User: The target is the CoA-binding protein from Phaeovulum veldkampii, and the binder is a minibinder.

Target sequence: MEPNDNILRGALDGAHVVAIVGLSPNPARPSYQVAQFWQGWGARIVPVNPGHAGELILGEQVWPDLAAIPAQTAVDTLDIFRRSEAVPDIVDQALVHLPQLAVIWMQLGIRHPQAAGRARARGLLVIEDRCPKIEAARLWFPGQPPTNYEV

Starting binder: RLLERFGVDAAAGREGLKSLFPGVDEEVYEFFSEEERALLANHDKLSLEDRRELVKIIRAAYQRSRAARQ

Reply: All structures and binding outcomes here are computed predictions, not measurements.

User: Is it true that G23S/L48N would leave binding to the target unaffected?

Reply: No, binding is predicted to rise, and this candidate becomes the working design. Binder L48 lies against target G42, A43 and R44, whereas the polar N48 keeps only G42, and S23 merely grazes the target. Binder R52 trades its hydrogen bonds to target D13, A15 and H16 for one to the G42 backbone. Neither edit can be credited alone.

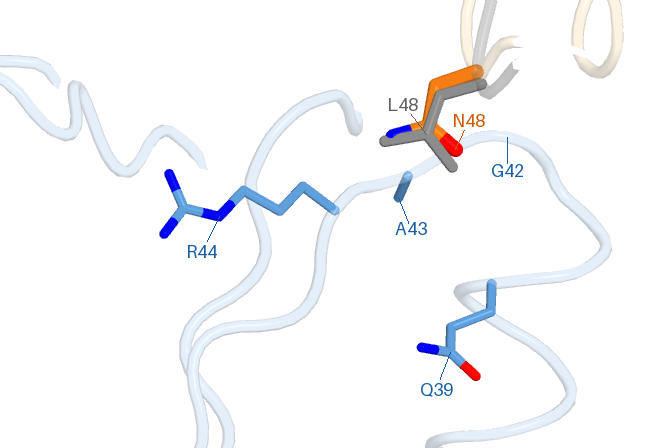
L48N near target G42, A43 and R44, with the old side chain gray, the new one orange and target residues blue. Dashes in these pictures mark polar contacts in a single prediction; the description keeps to bonds found in a majority of the models.

User: Would F21W/R52S disrupt binding?

Reply: Yes, predicted binding is severely disrupted, with no reliable binding arrangement. Binder F21 normally rests on target W41 and F141, and R52 on H16 and G42. Tryptophan may crowd the first site, and serine may be too short for the second.

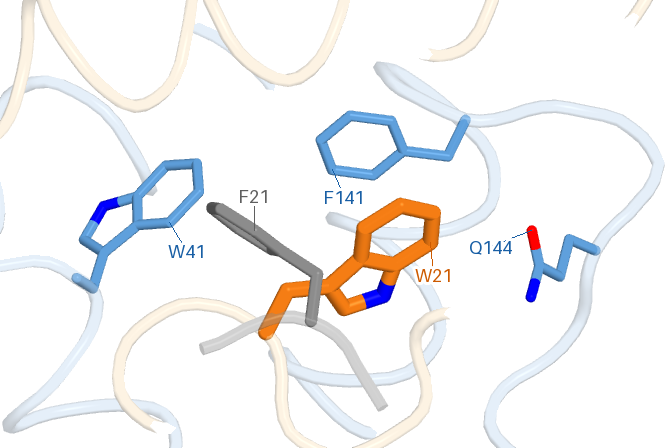
F21W beside target W41, F141 and Q144.

User: Is N48Y/R66K a gain or a loss for binding?

Reply: A predicted loss. Binder Y48 adds contact with target A43 and R44 and a hydrogen bond to E60. But K66, on the same helix, lacks arginine's hydrogen bond to the target P142 backbone, which may outweigh those additions.

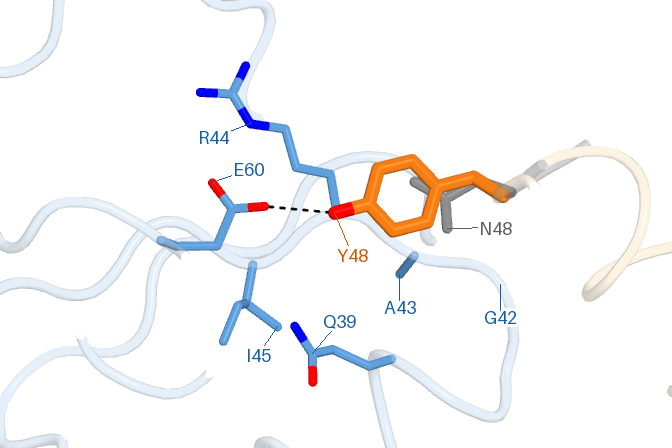
N48Y near target G42, A43, R44 and E60.

User: Summarise the binding consequence of R51T/R52F.

Reply: Greatly reduced binding is predicted, and the binder finds no convincing placement. Its R51 and R52 normally hydrogen-bond to the backbone of target Q39 and G42, respectively. Threonine lacks the reach, and phenylalanine's ring has no polar donor.

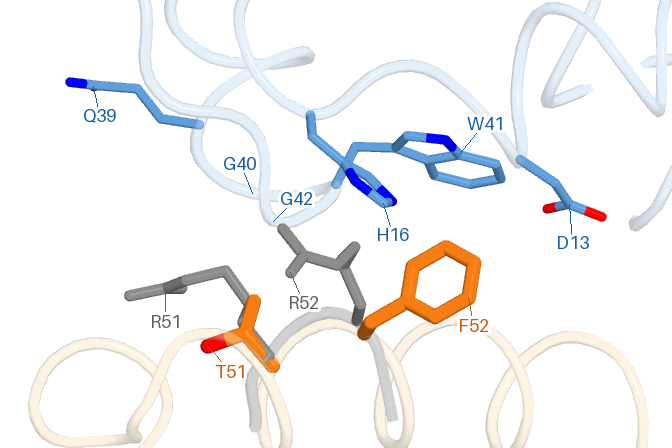
R51T/R52F laid onto the earlier design's pose, near target H16, Q39 and G42.

User: Would binding be unaffected by N48F/R66M?

Reply: No, it is expected to drop. Binder F48 spreads over target G42, A43 and R44, while M66 loses the P142 hydrogen bond and any steady contact. Again, a ring at 48 fails to make up for replacing R66.

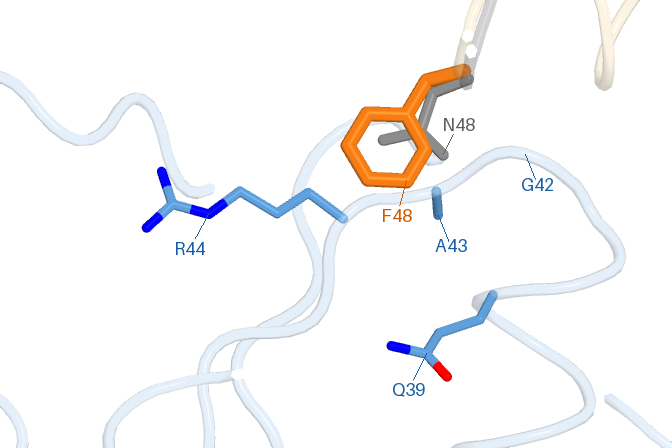
N48F beside target G42, A43 and R44.

User: Does R52L/I58T disrupt binding?

Reply: Yes, badly in the prediction, which yields no dependable complex. Leucine cannot replace binder R52's hydrogen bond, and threonine offers less hydrophobic surface where I58 meets target F141. Either could be responsible.

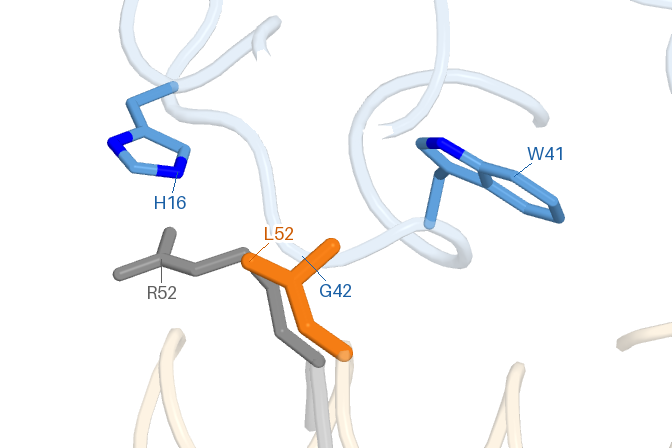
R52L laid onto the earlier design's pose, near target H16, W41 and G42.

User: Do you see L3A/D25P as a gain or a loss?

Reply: A large predicted gain, and both edits enter the working design. Binder position 3 has no steady target contact with either residue. In a binder loop, D25's backbone hydrogen bond to target Q144 gives way to P25 resting against that residue. Proline may stiffen the loop in a useful shape, though its effect is not isolated.

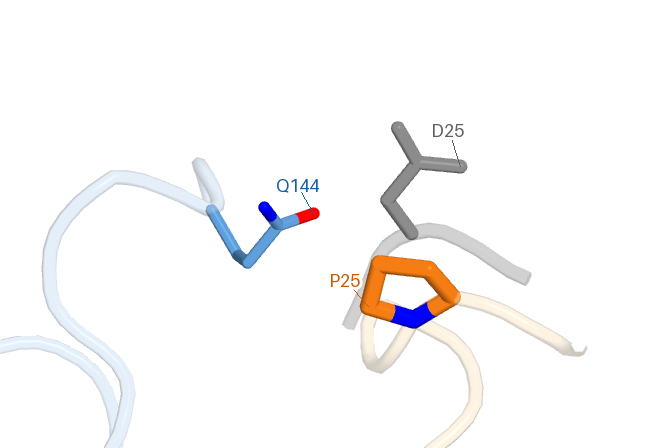
D25P next to target Q144.

User: Sum up what I58M/R59K does to binding.

Reply: Predicted binding is reduced. Binder M58 still touches target F141, and K59 keeps the salt bridge to D13 and contact with W41 and W140. However, K59 misses F141, and binder F21 loses both W41 and F141. Preserving charge and hydrophobicity apparently does not preserve the fit.

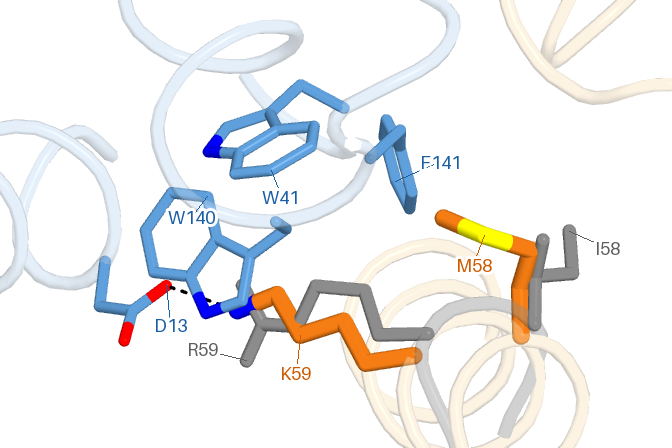
I58M/R59K among target D13, W41, W140 and F141.

User: Is it true that K18R/H43W would make no difference to binding?

Reply: No, binding is predicted to improve, so the working design takes both edits. Binder position 18 stays clear of the target, and W43 only brushes target G40, where histidine made no steady contact. Binder R51 and R66 even lose some packing, so the contacts do not explain the gain.

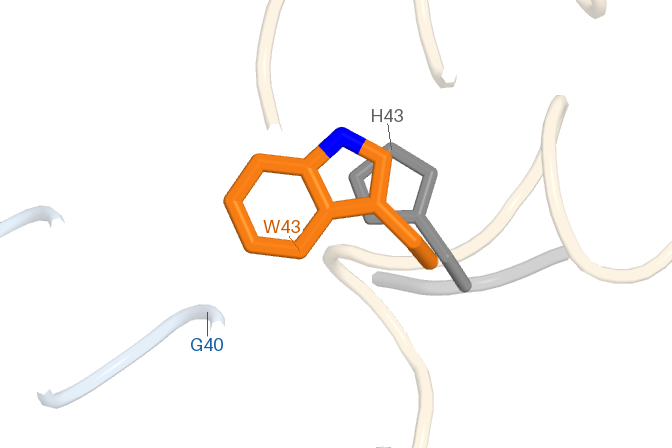
H43W near target G40.

User: Would R52L/R66A disrupt binding?

Reply: Yes, heavily, with no trustworthy complex predicted. Binder R66 by now only skims target P142, so losing R52's hold on target H16 and G42 is the likelier cause.

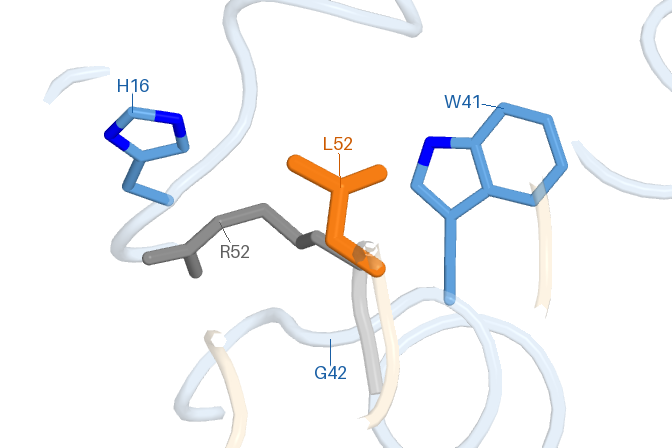
R52L laid onto the earlier design's pose, beside target H16, W41 and G42.

User: Does N48M/R51N count as a gain or a loss?

Reply: A large predicted loss, and the binder shifts position. Its M48 adds contact with target R44, but N51 seems too short to keep arginine's hydrogen bond to Q39. Binder R52 also loses its bond to target G42, suggesting that the two arginines support each other.

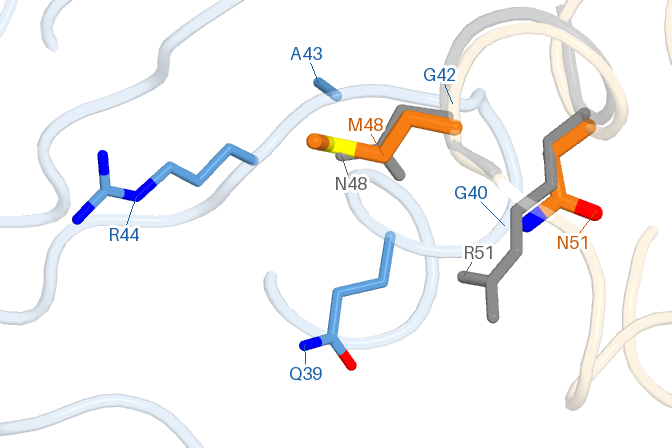
N48M/R51N near target Q39, G40, G42 and R44.

User: Summarise the effect of F21L/P22K on binding.

Reply: Much weaker binding is expected. In the binder loop, F21 contacts target W41 and F141, and P22 contacts N148, but neither replacement makes a steady contact. Leucine probably cannot fill the space between the rings as phenylalanine does.

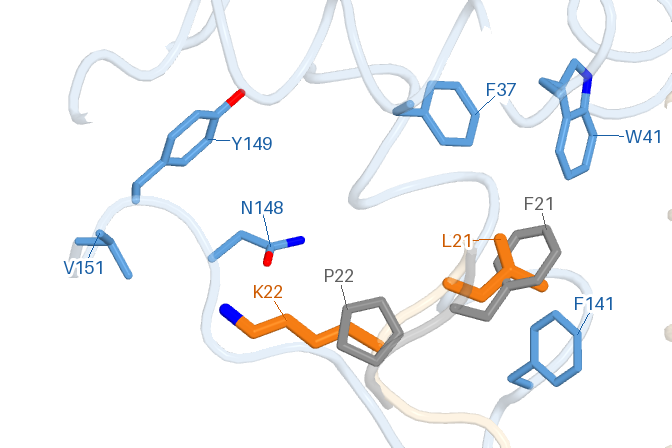
F21L/P22K near target W41, F141 and N148.

User: Would R51A/R66I leave binding as it is?

Reply: No, predicted binding falls steeply, with no well-defined placement. Alanine removes the side chain with which binder R51 bonds to target Q39 and covers G42. That probably matters more than R66's faint touch on target P142.

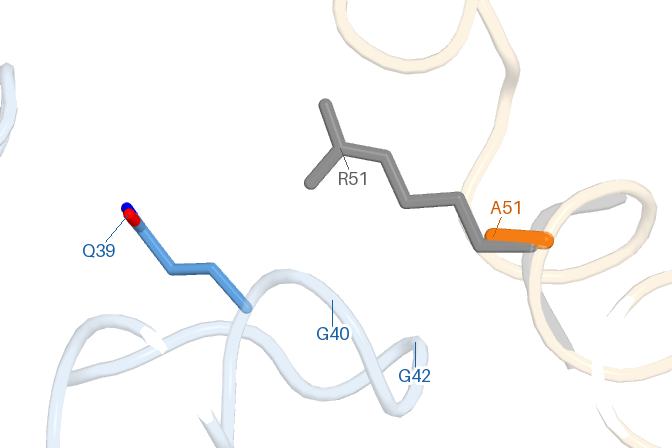
R51A laid onto the earlier design's pose, near target Q39, G40 and G42.

User: Is V24I/V55M disruptive to binding?

Reply: Yes, strongly so in the prediction. Binder I24 in the loop still meets target F141, and M55 in the helix still meets W41, just as the valines do. The contacts give no explanation, although larger side chains may fit poorly here.

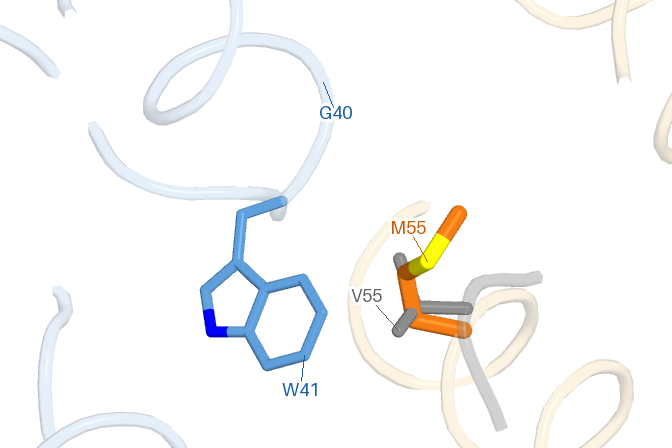
V55M beside target G40 and W41.

User: Is P22R/R66K a gain or a loss, in your view?

Reply: Seemingly a large loss, going by the prediction. Binder R22 gives up proline's contact with target N148, and K66 loses the marginal one with P142. Proline may also help shape the loop that presents binder F21.

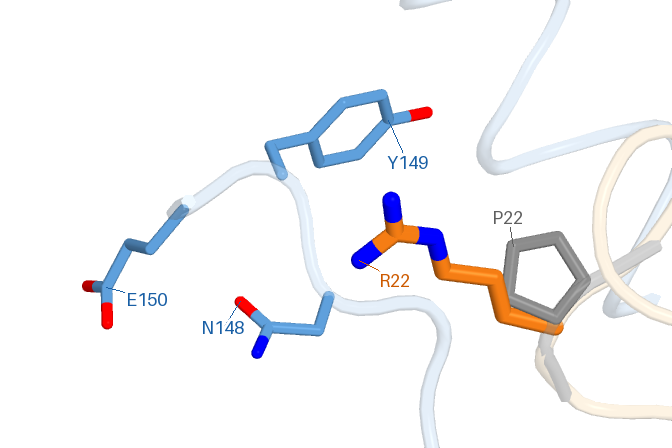
P22R near target N148, Y149 and E150.

User: Summarise the consequence of F21L/R52Y for binding.

Reply: Sharply reduced binding is predicted, without a credible complex. The binder loses both the F21 ring against target W41 and F141 and the R52 side chain against H16 and G42. Tyrosine can donate a hydrogen bond, but lacks arginine's flexibility and charge.

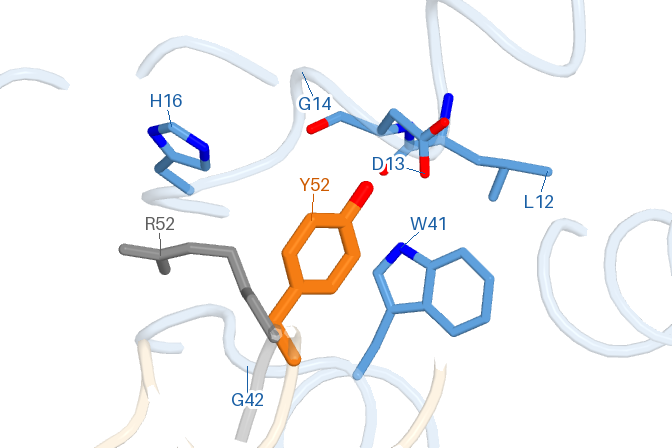
R52Y laid onto the earlier design's pose, near target H16, W41 and G42.

User: Is it true that N48L/R51H would leave binding unchanged?

Reply: No, a large drop is predicted. Binder L48 only grazes target G42 and R44, while H51 bonds to the backbone of G40 instead of Q39. Farther along the helix, binder Y62 loses target W140. A neighbouring hydrogen bond may be no substitute for the original.

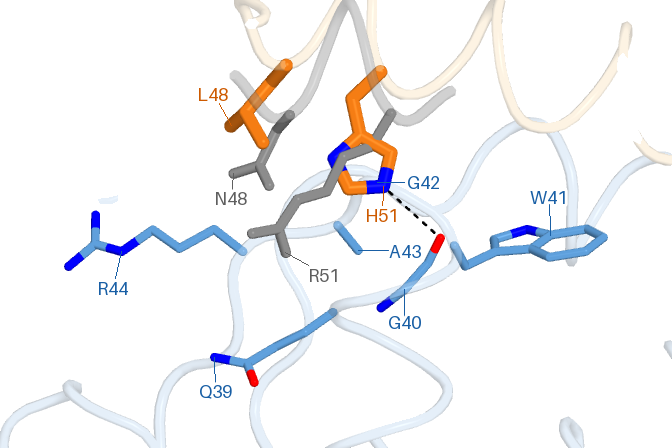
N48L/R51H near target Q39, G40, G42 and R44.

User: Would P25D/N48Y disrupt binding?

Reply: Yes, predicted binding suffers greatly. Binder D25 regains its backbone hydrogen bond to target Q144, and Y48 bonds to E60. Yet binder R59 loses target W41, and Y62 loses W140. The extra polar bonds seem worth less than the proline and that aromatic packing.

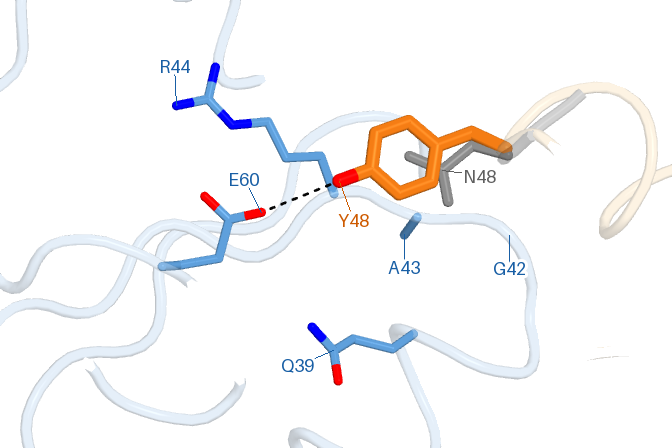
N48Y beside target G42, A43, R44 and E60.

User: Which design is best overall, and what does this target want from a binder?

Reply: The best is the working design carrying L3A/K18R/G23S/D25P/H43W/L48N, predicted to bind far better than the start through a confidently modelled interface.

Final binder: RLAERFGVDAAAGREGLRSLFPSVPEEVYEFFSEEERALLANWDKLSNEDRRELVKIIRAAYQRSRAARQ

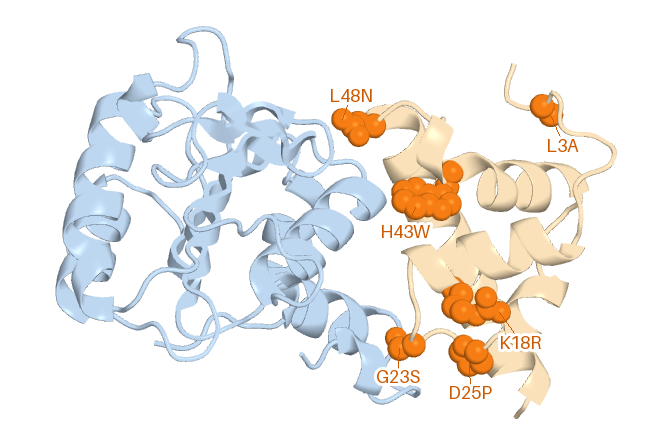
The whole final complex, with the target pale blue, the binder pale orange and side chains that differ from the start as orange spheres.

The predictions favor close packing around the target's aromatic W41, W140 and F141, supplied by binder F21, V24, V55, I58 and Y62. Binder R59 joins that packing while forming a salt bridge with target D13. They also favor long hydrogen-bond donors, binder R51 and R52, reaching the backbone of target Q39 and G42. Every candidate replacing either arginine fares far worse.

At the edges, the preference is for binder prolines at 22 and 25, against target N148 and Q144, and a small polar asparagine at 48, beside target G42. The predictions discourage bulky or hydrophobic residues at 48, resizing F21, enlarging both valines and swapping R59 or R66 for lysine. Since every candidate pairs two edits, these preferences for individual positions remain inferences.